The target is ABC-three component system middle component 1, from Rhizobium.

Target sequence: MLLDELCTRLAAAAKDNGWPVERRDDLTAPSFRGSGDTTNVSLPANARGLQLGLYAVIAVPLRLESAASVEEDLKAAHNQMIIARSYLTNAQVIDAHIIFVAEGKSDDWKQHVDRIQRDEATCRKLVWMPDRQDFDRSFAEFVDCSFLARPWLVAIARDAPLDQNQELVETVLREQGLSEGAAKAWVELAASRIDDPEQLVERLVEAMEMPT

Starting nanobody, numbered sequentially along the chain: QVQLVESGGGSVQAGGSLRLSCAASGSISSFYAMGWFRQAPGKEREGVAALNVPFGSPYYANSVKGRFTVSLDNAKNTVYLQMNSLKPEDTALYYCAAAPEPTFLVLEPPEMDYWGQGTQVTVSA

All structures and changes in binding described here were computed, not measured.

The first variant changed the binder's Asn52 to Asp in CDR2, where the asparagine only grazed the target's Asp4, Glu5 and Thr8. With this edit, the binder was predicted to grip the target far worse, and the starting nanobody remained the working design. No reliable binding arrangement emerged. Aspartate is about the size of asparagine, so the likely problem was its negative charge, placed beside two acidic target residues.

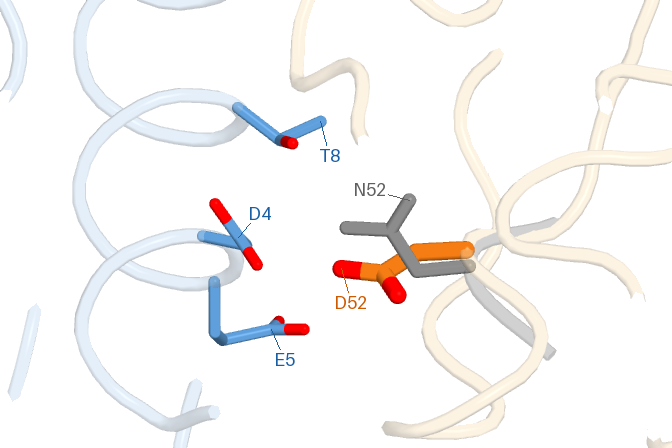
Asn52 to Asp, overlaid on the earlier pose, with the old side chain in gray, the new one in orange and the target's Asp4, Glu5 and Thr8 in blue. Each close-up shows one of several predicted models, with close polar atoms joined by dashes; some don't hold up in repeat predictions, and the text doesn't count them.

In the binder's CDR3, Glu108 to Lys replaced a residue that lay against the target's Lys15 and formed a salt bridge with it. This variant was dropped, as it was predicted to bind far worse. It could not be placed on the target with confidence. Reversing the charge presumably turned an attraction into a repulsion between two lysines.

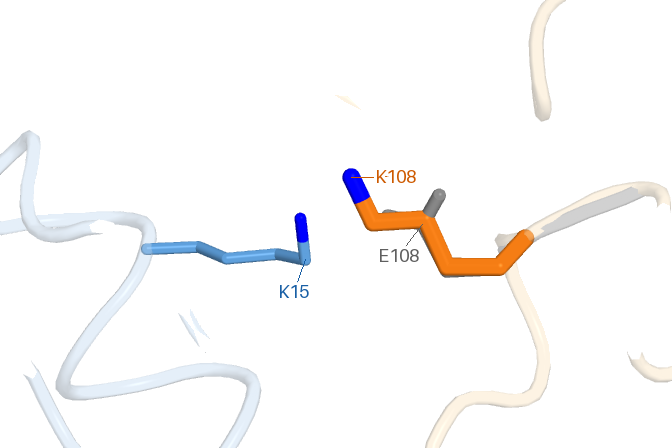
Glu108 to Lys, overlaid on the earlier pose beside the target's Lys15.

Phe104 to Leu, also in CDR3, replaced a ring that rested on the target's Cys7, Thr8, Arg23 and Leu50. Applied to this binder, the edit yielded tighter predicted binding, and the variant became the working design. Leu104 kept the contacts with Cys7, Arg23 and Leu50 and traded Thr8 for the target's Ala11, which the binder's Leu105 now reached too. Elsewhere, the binder's Tyr59 lost its hydrogen bond to the target's Glu5, and the binder's Val106 eased away from Thr8. A smaller, branched side chain may have let the loop settle better against the target's helix.

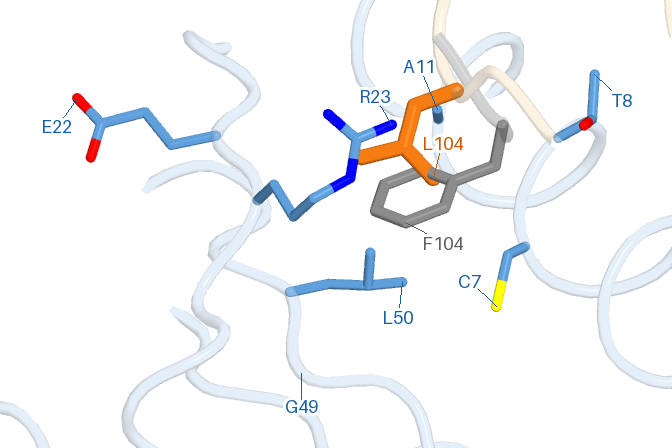
Phe104 to Leu among the target's Cys7, Thr8, Ala11, Arg23 and Leu50.

Phe55 to Leu made the same exchange in CDR2, where the ring touched the target's Met1, Leu2, Glu5 and Phe135. With leucine here, the modelled grip was far worse than that of the working design. Leu55 lost Met1, and other binder residues shifted: Ser57 gave up its hydrogen bond to the target's Arg9, Tyr59 left the target's Ala12, and Leu104 left the target's Arg23. Tyr59 and Val106 did regain their original contacts with Glu5 and Thr8. Leucine probably covered this patch less fully than a flat ring.

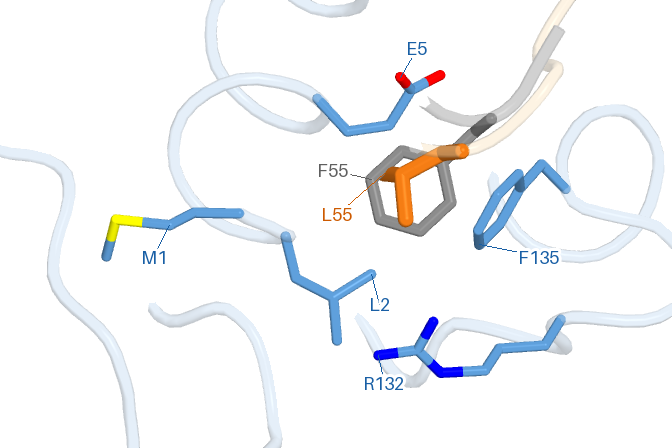
Phe55 to Leu near the target's Met1, Leu2, Glu5 and Phe135.

Leu104 to Ala shortened the CDR3 side chain that sat among the target's Cys7, Ala11, Arg23 and Leu50. The alanine variant was discarded, with far weaker binding predicted. Its position on the target was uncertain. A lone methyl group was probably too short to span this largely nonpolar patch between the helix and the strands.

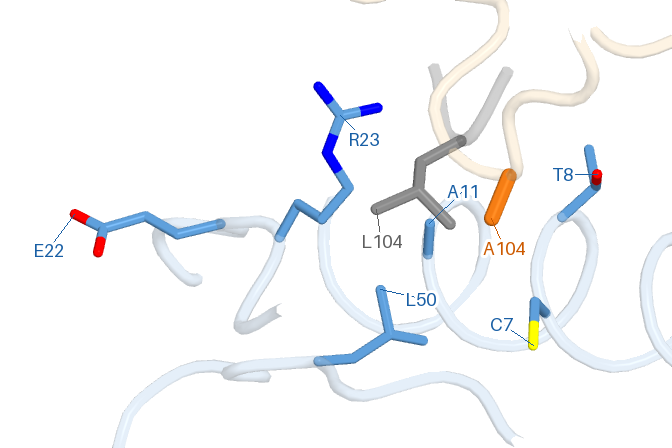
Leu104 to Ala with the target's Cys7, Ala11, Arg23 and Leu50.

Asn52 to Arg replaced a CDR2 amide that, in the working design, now formed a hydrogen bond to the target's Glu5. The edit yielded what was computed to be a far looser binder. No dependable model of the complex resulted. Although a positive charge complements the nearby acids, arginine may simply have been too long for the space.

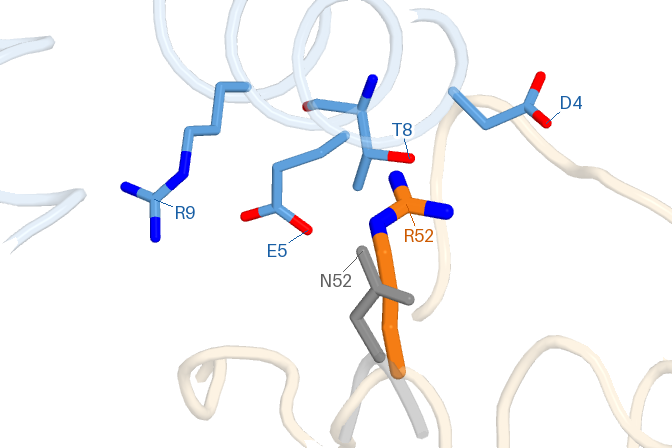
Asn52 to Arg, overlaid on the earlier pose near the target's Asp4, Glu5, Thr8 and Arg9.

Ser57 to His altered a CDR2 residue that hydrogen-bonded to the target's Glu5 and Arg9. With histidine, the binder was expected to grip the target worse, so serine stayed. His57 lay against Arg9 and hydrogen-bonded to it and to the target's Asp136. However, the bond to Glu5 disappeared, as did the salt bridge from the binder's Glu111 to the target's Arg23. The new contacts apparently did not repay the cost of fitting in a larger side chain.

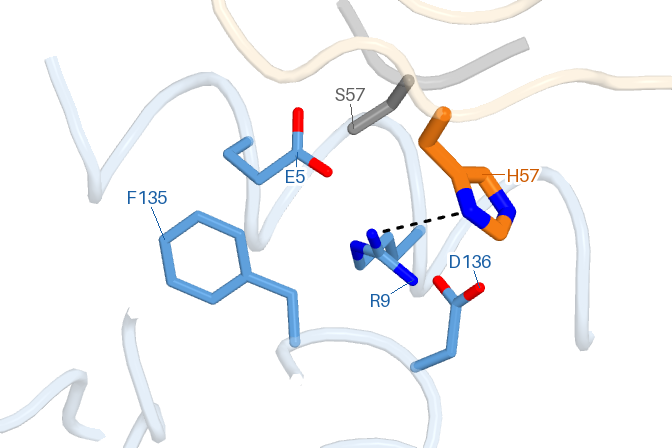
Ser57 to His beside the target's Glu5, Arg9, Phe135 and Asp136.

Phe55 to Trp enlarged the CDR2 ring that met the target's Met1, Leu2, Glu5 and Phe135. The tryptophan variant was set aside because its predicted binding was worse. Trp55 kept Leu2, Glu5 and Phe135 but, like leucine, missed Met1. The penalty was smaller than with leucine, suggesting that an aromatic ring suited this patch and that phenylalanine had the better shape.

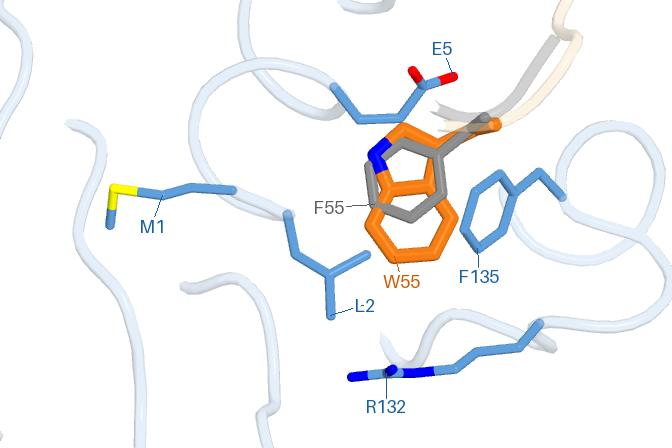
Phe55 to Trp with the target's Met1, Leu2, Glu5 and Phe135.

Asn52 to Tyr put a hydroxyl-bearing ring in place of the CDR2 amide bonded to the target's Glu5. Applied to the working design, it yielded far looser binding in the prediction. The variant had no clear placement on the target. Tyrosine can donate a hydrogen bond, but its hydroxyl lies much farther from the backbone and probably could not stand in for the compact amide.

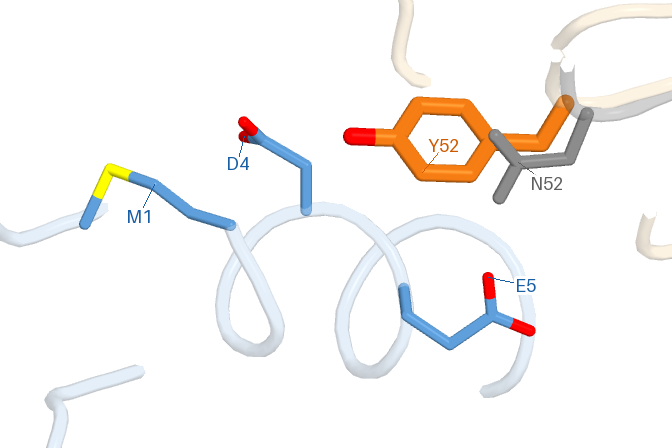
Asn52 to Tyr near the target's Met1, Asp4 and Glu5.

Asn52 to Phe exchanged the same partner of the target's Glu5 for a ring with no hydroxyl. With this edit, the binder's computed grip was worse than the working design's, and asparagine was retained. Phe52 pressed against the target's Asp4 and Glu5 without the hydrogen bond. Meanwhile Tyr32, in the binder's CDR1, lost its packing against Asp4 and its hydrogen bonds to the Asp4 backbone and the target's Thr8. The ring seemed to fit only at a neighbour's expense.

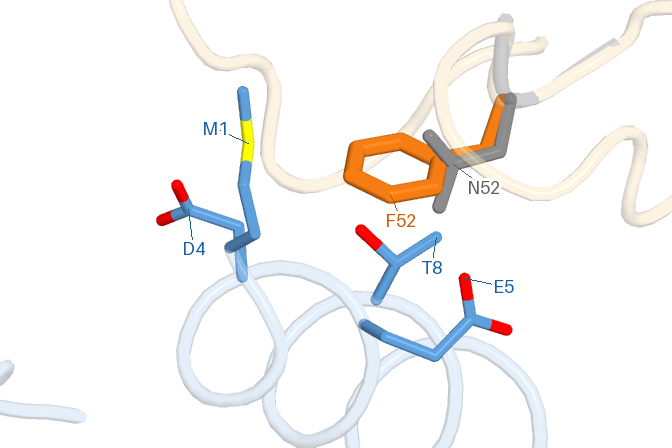
Asn52 to Phe beside the target's Met1, Asp4, Glu5 and Thr8.

Leu104 to Gly removed the CDR3 side chain that contacted the target's Cys7, Ala11, Arg23 and Leu50. The glycine variant was dropped: it was modelled as binding far worse. As with alanine, no trustworthy complex was found. Both results pointed to a need for nonpolar bulk here, and glycine may also have made the loop more flexible.

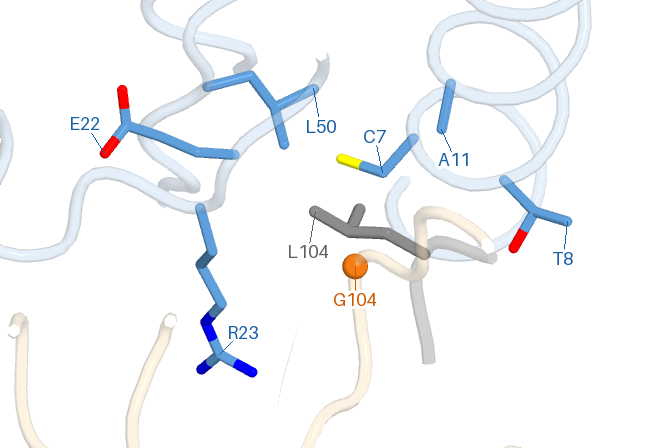
Leu104 to Gly among the target's Cys7, Ala11, Arg23 and Leu50.

One position along CDR3, Leu105 to Trp replaced a side chain nestled against the target's Ala11, Lys15 and Val21. This edit yielded a binder predicted to be far looser, and it was not kept. The new contacts could not be assigned reliably. Since both residues are hydrophobic, the likelier difficulty was fitting a broad, rigid ring where leucine had been.

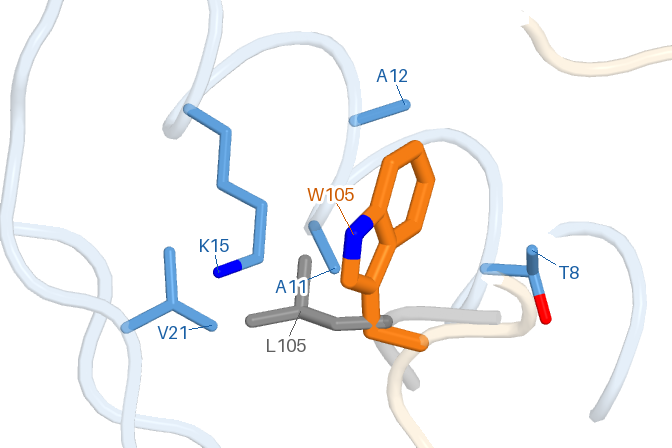
Leu105 to Trp with the target's Ala11, Ala12, Lys15 and Val21.

Glu111 to Gly changed the CDR3 residue that formed a salt bridge with the target's Arg23. With glycine there, the binder was predicted to grip far worse. It settled into no convincing arrangement on the target. Loss of the charge pair was a plausible cause, though added backbone freedom could have contributed.

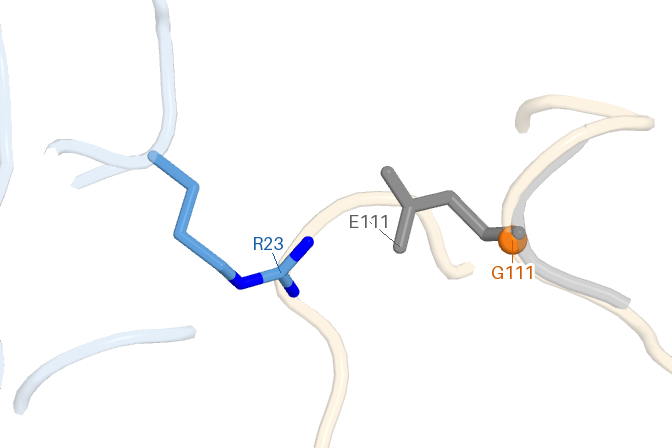
Glu111 to Gly, overlaid on the earlier pose beside the target's Arg23.

Glu111 to Val swapped that same partner of the target's Arg23 for a branched, nonpolar residue. The valine variant was rejected, its computed binding far below that of the working design. Again the complex was poorly defined. Valine restricts the backbone whereas glycine frees it, so the shared outcome suggested that the missing glutamate mattered more than flexibility.

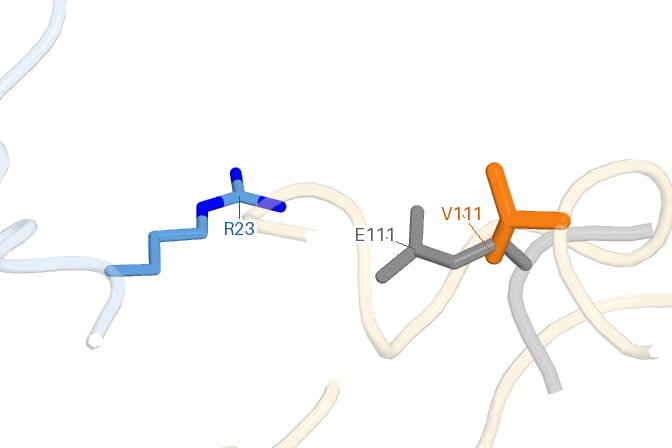
Glu111 to Val next to the target's Arg23.

Asn52 to Lys introduced a flexible, positive side chain where the CDR2 amide bonded to the target's Glu5. Applied to this binder, it yielded far looser predicted binding. No credible bound position emerged. Together with arginine, this suggested that an opposite charge could not make up for losing a short, neutral hydrogen-bonding group.

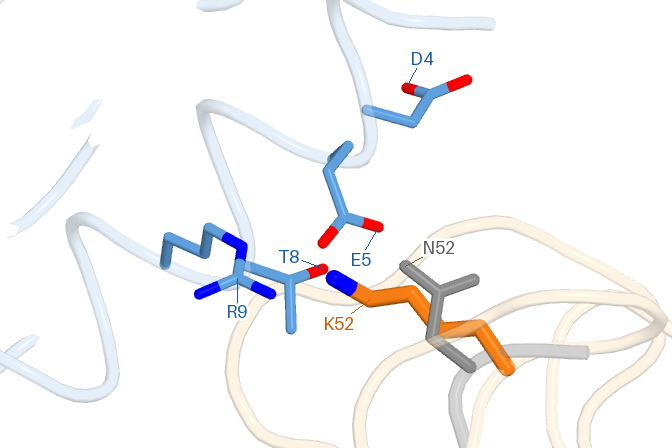
Asn52 to Lys, overlaid on the earlier pose near the target's Asp4, Glu5, Thr8 and Arg9.

Pro102 to Leu changed a CDR3 residue that leaned on the target's Asp4. With this edit, the binder was predicted to grip the target better, and Leu102 joined Leu104 in the working design. Leu102 kept Asp4, extended to the target's Cys7, Arg23 and Arg48, and formed a backbone hydrogen bond to Arg23. The binder's Glu111 lost its salt bridge to that arginine. Leucine's longer reach, perhaps helped by a backbone freed from the proline ring, appeared to outweigh that loss.

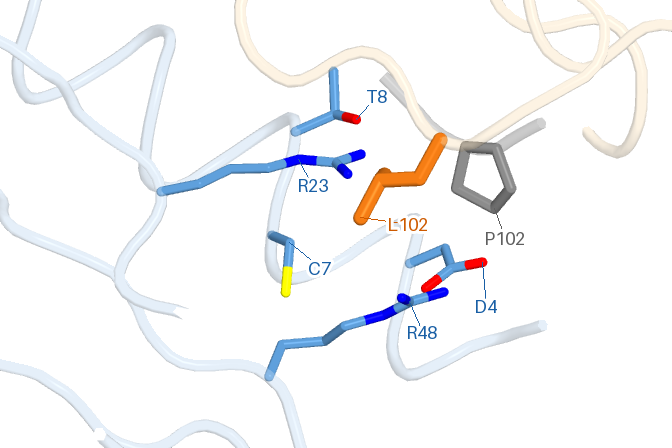
Pro102 to Leu among the target's Asp4, Cys7, Thr8, Arg23 and Arg48.

Phe55 to Asp placed a small acid where the CDR2 ring lay against the target's Met1, Leu2, Glu5 and Phe135. The aspartate variant was dropped, being predicted to bind far worse than the new working design. It could not be positioned reliably. The edit probably both removed nonpolar packing and brought a negative charge close to Glu5.

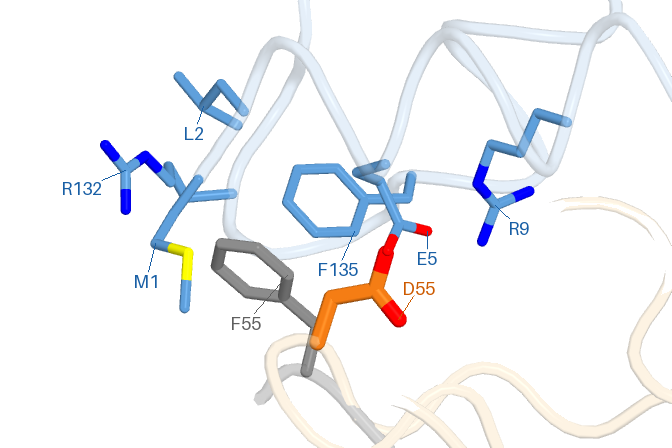
Phe55 to Asp, overlaid on the earlier pose with the target's Met1, Leu2, Glu5 and Phe135.

Val106 to Ser put a small polar residue at a CDR3 position that only brushed the target's Thr8. Applied to the working design, it yielded a far looser binder in the computation, so valine stayed. No well-defined complex resulted, and so light a contact did not explain so large an effect. Valine may have helped to hold the loop in shape.

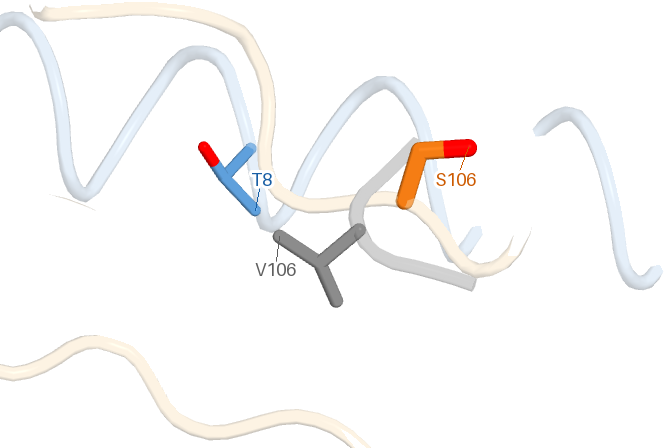
Val106 to Ser, overlaid on the earlier pose beside the target's Thr8.

The best design overall carried Phe104 to Leu and Pro102 to Leu. It was predicted to bind far better than the starting nanobody, although confidence in its modelled interface was only moderate.

Final sequence: QVQLVESGGGSVQAGGSLRLSCAASGSISSFYAMGWFRQAPGKEREGVAALNVPFGSPYYANSVKGRFTVSLDNAKNTVYLQMNSLKPEDTALYYCAAAPELTLLVLEPPEMDYWGQGTQVTVSA

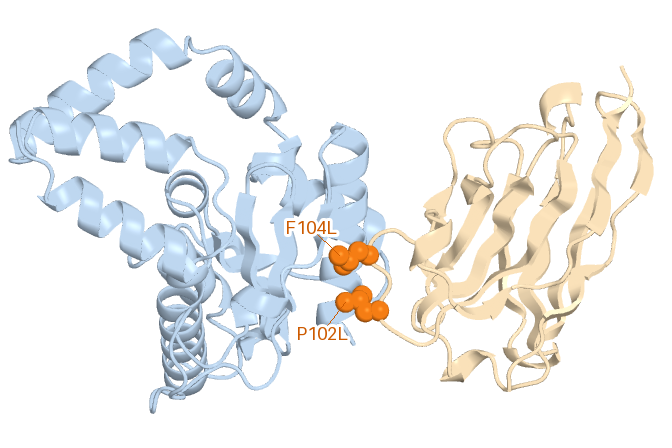
The whole final complex, with the target in pale blue, the binder in pale orange and the binder's Leu102 and Leu104 side chains as orange spheres.

Taken together, the predictions favored medium-sized aliphatic side chains in CDR3, where the target's first helix met its strands. The binder's Leu102 and Leu104 shared the surface around the target's Cys7 and Arg23, while its Leu105 covered the target's Ala11, Lys15 and Val21. In CDR2, phenylalanine was preferred at position 55, against the target's Met1, Leu2 and Phe135.

Around that packing, the predictions favored compact polar residues, the binder's Asn52 and Ser57, as hydrogen-bond partners for the target's Glu5, with Ser57 also reaching the target's Arg9. They favored glutamate at binder position 108, opposite the target's Lys15. The binder's Tyr32, Tyr59 and Thr103 backbone also met the helix around the target's Thr8, but these positions were never edited.

The changes to avoid, by these predictions, were charge or bulk at binder position 52, a smaller or larger residue at 55, histidine at 57, a very small residue at 104, tryptophan at 105, serine at 106 and a reversed charge at 108. Replacing the binder's Glu111 was also costly while it paired with the target's Arg23, and it was not tested again once Leu102 had engaged that arginine.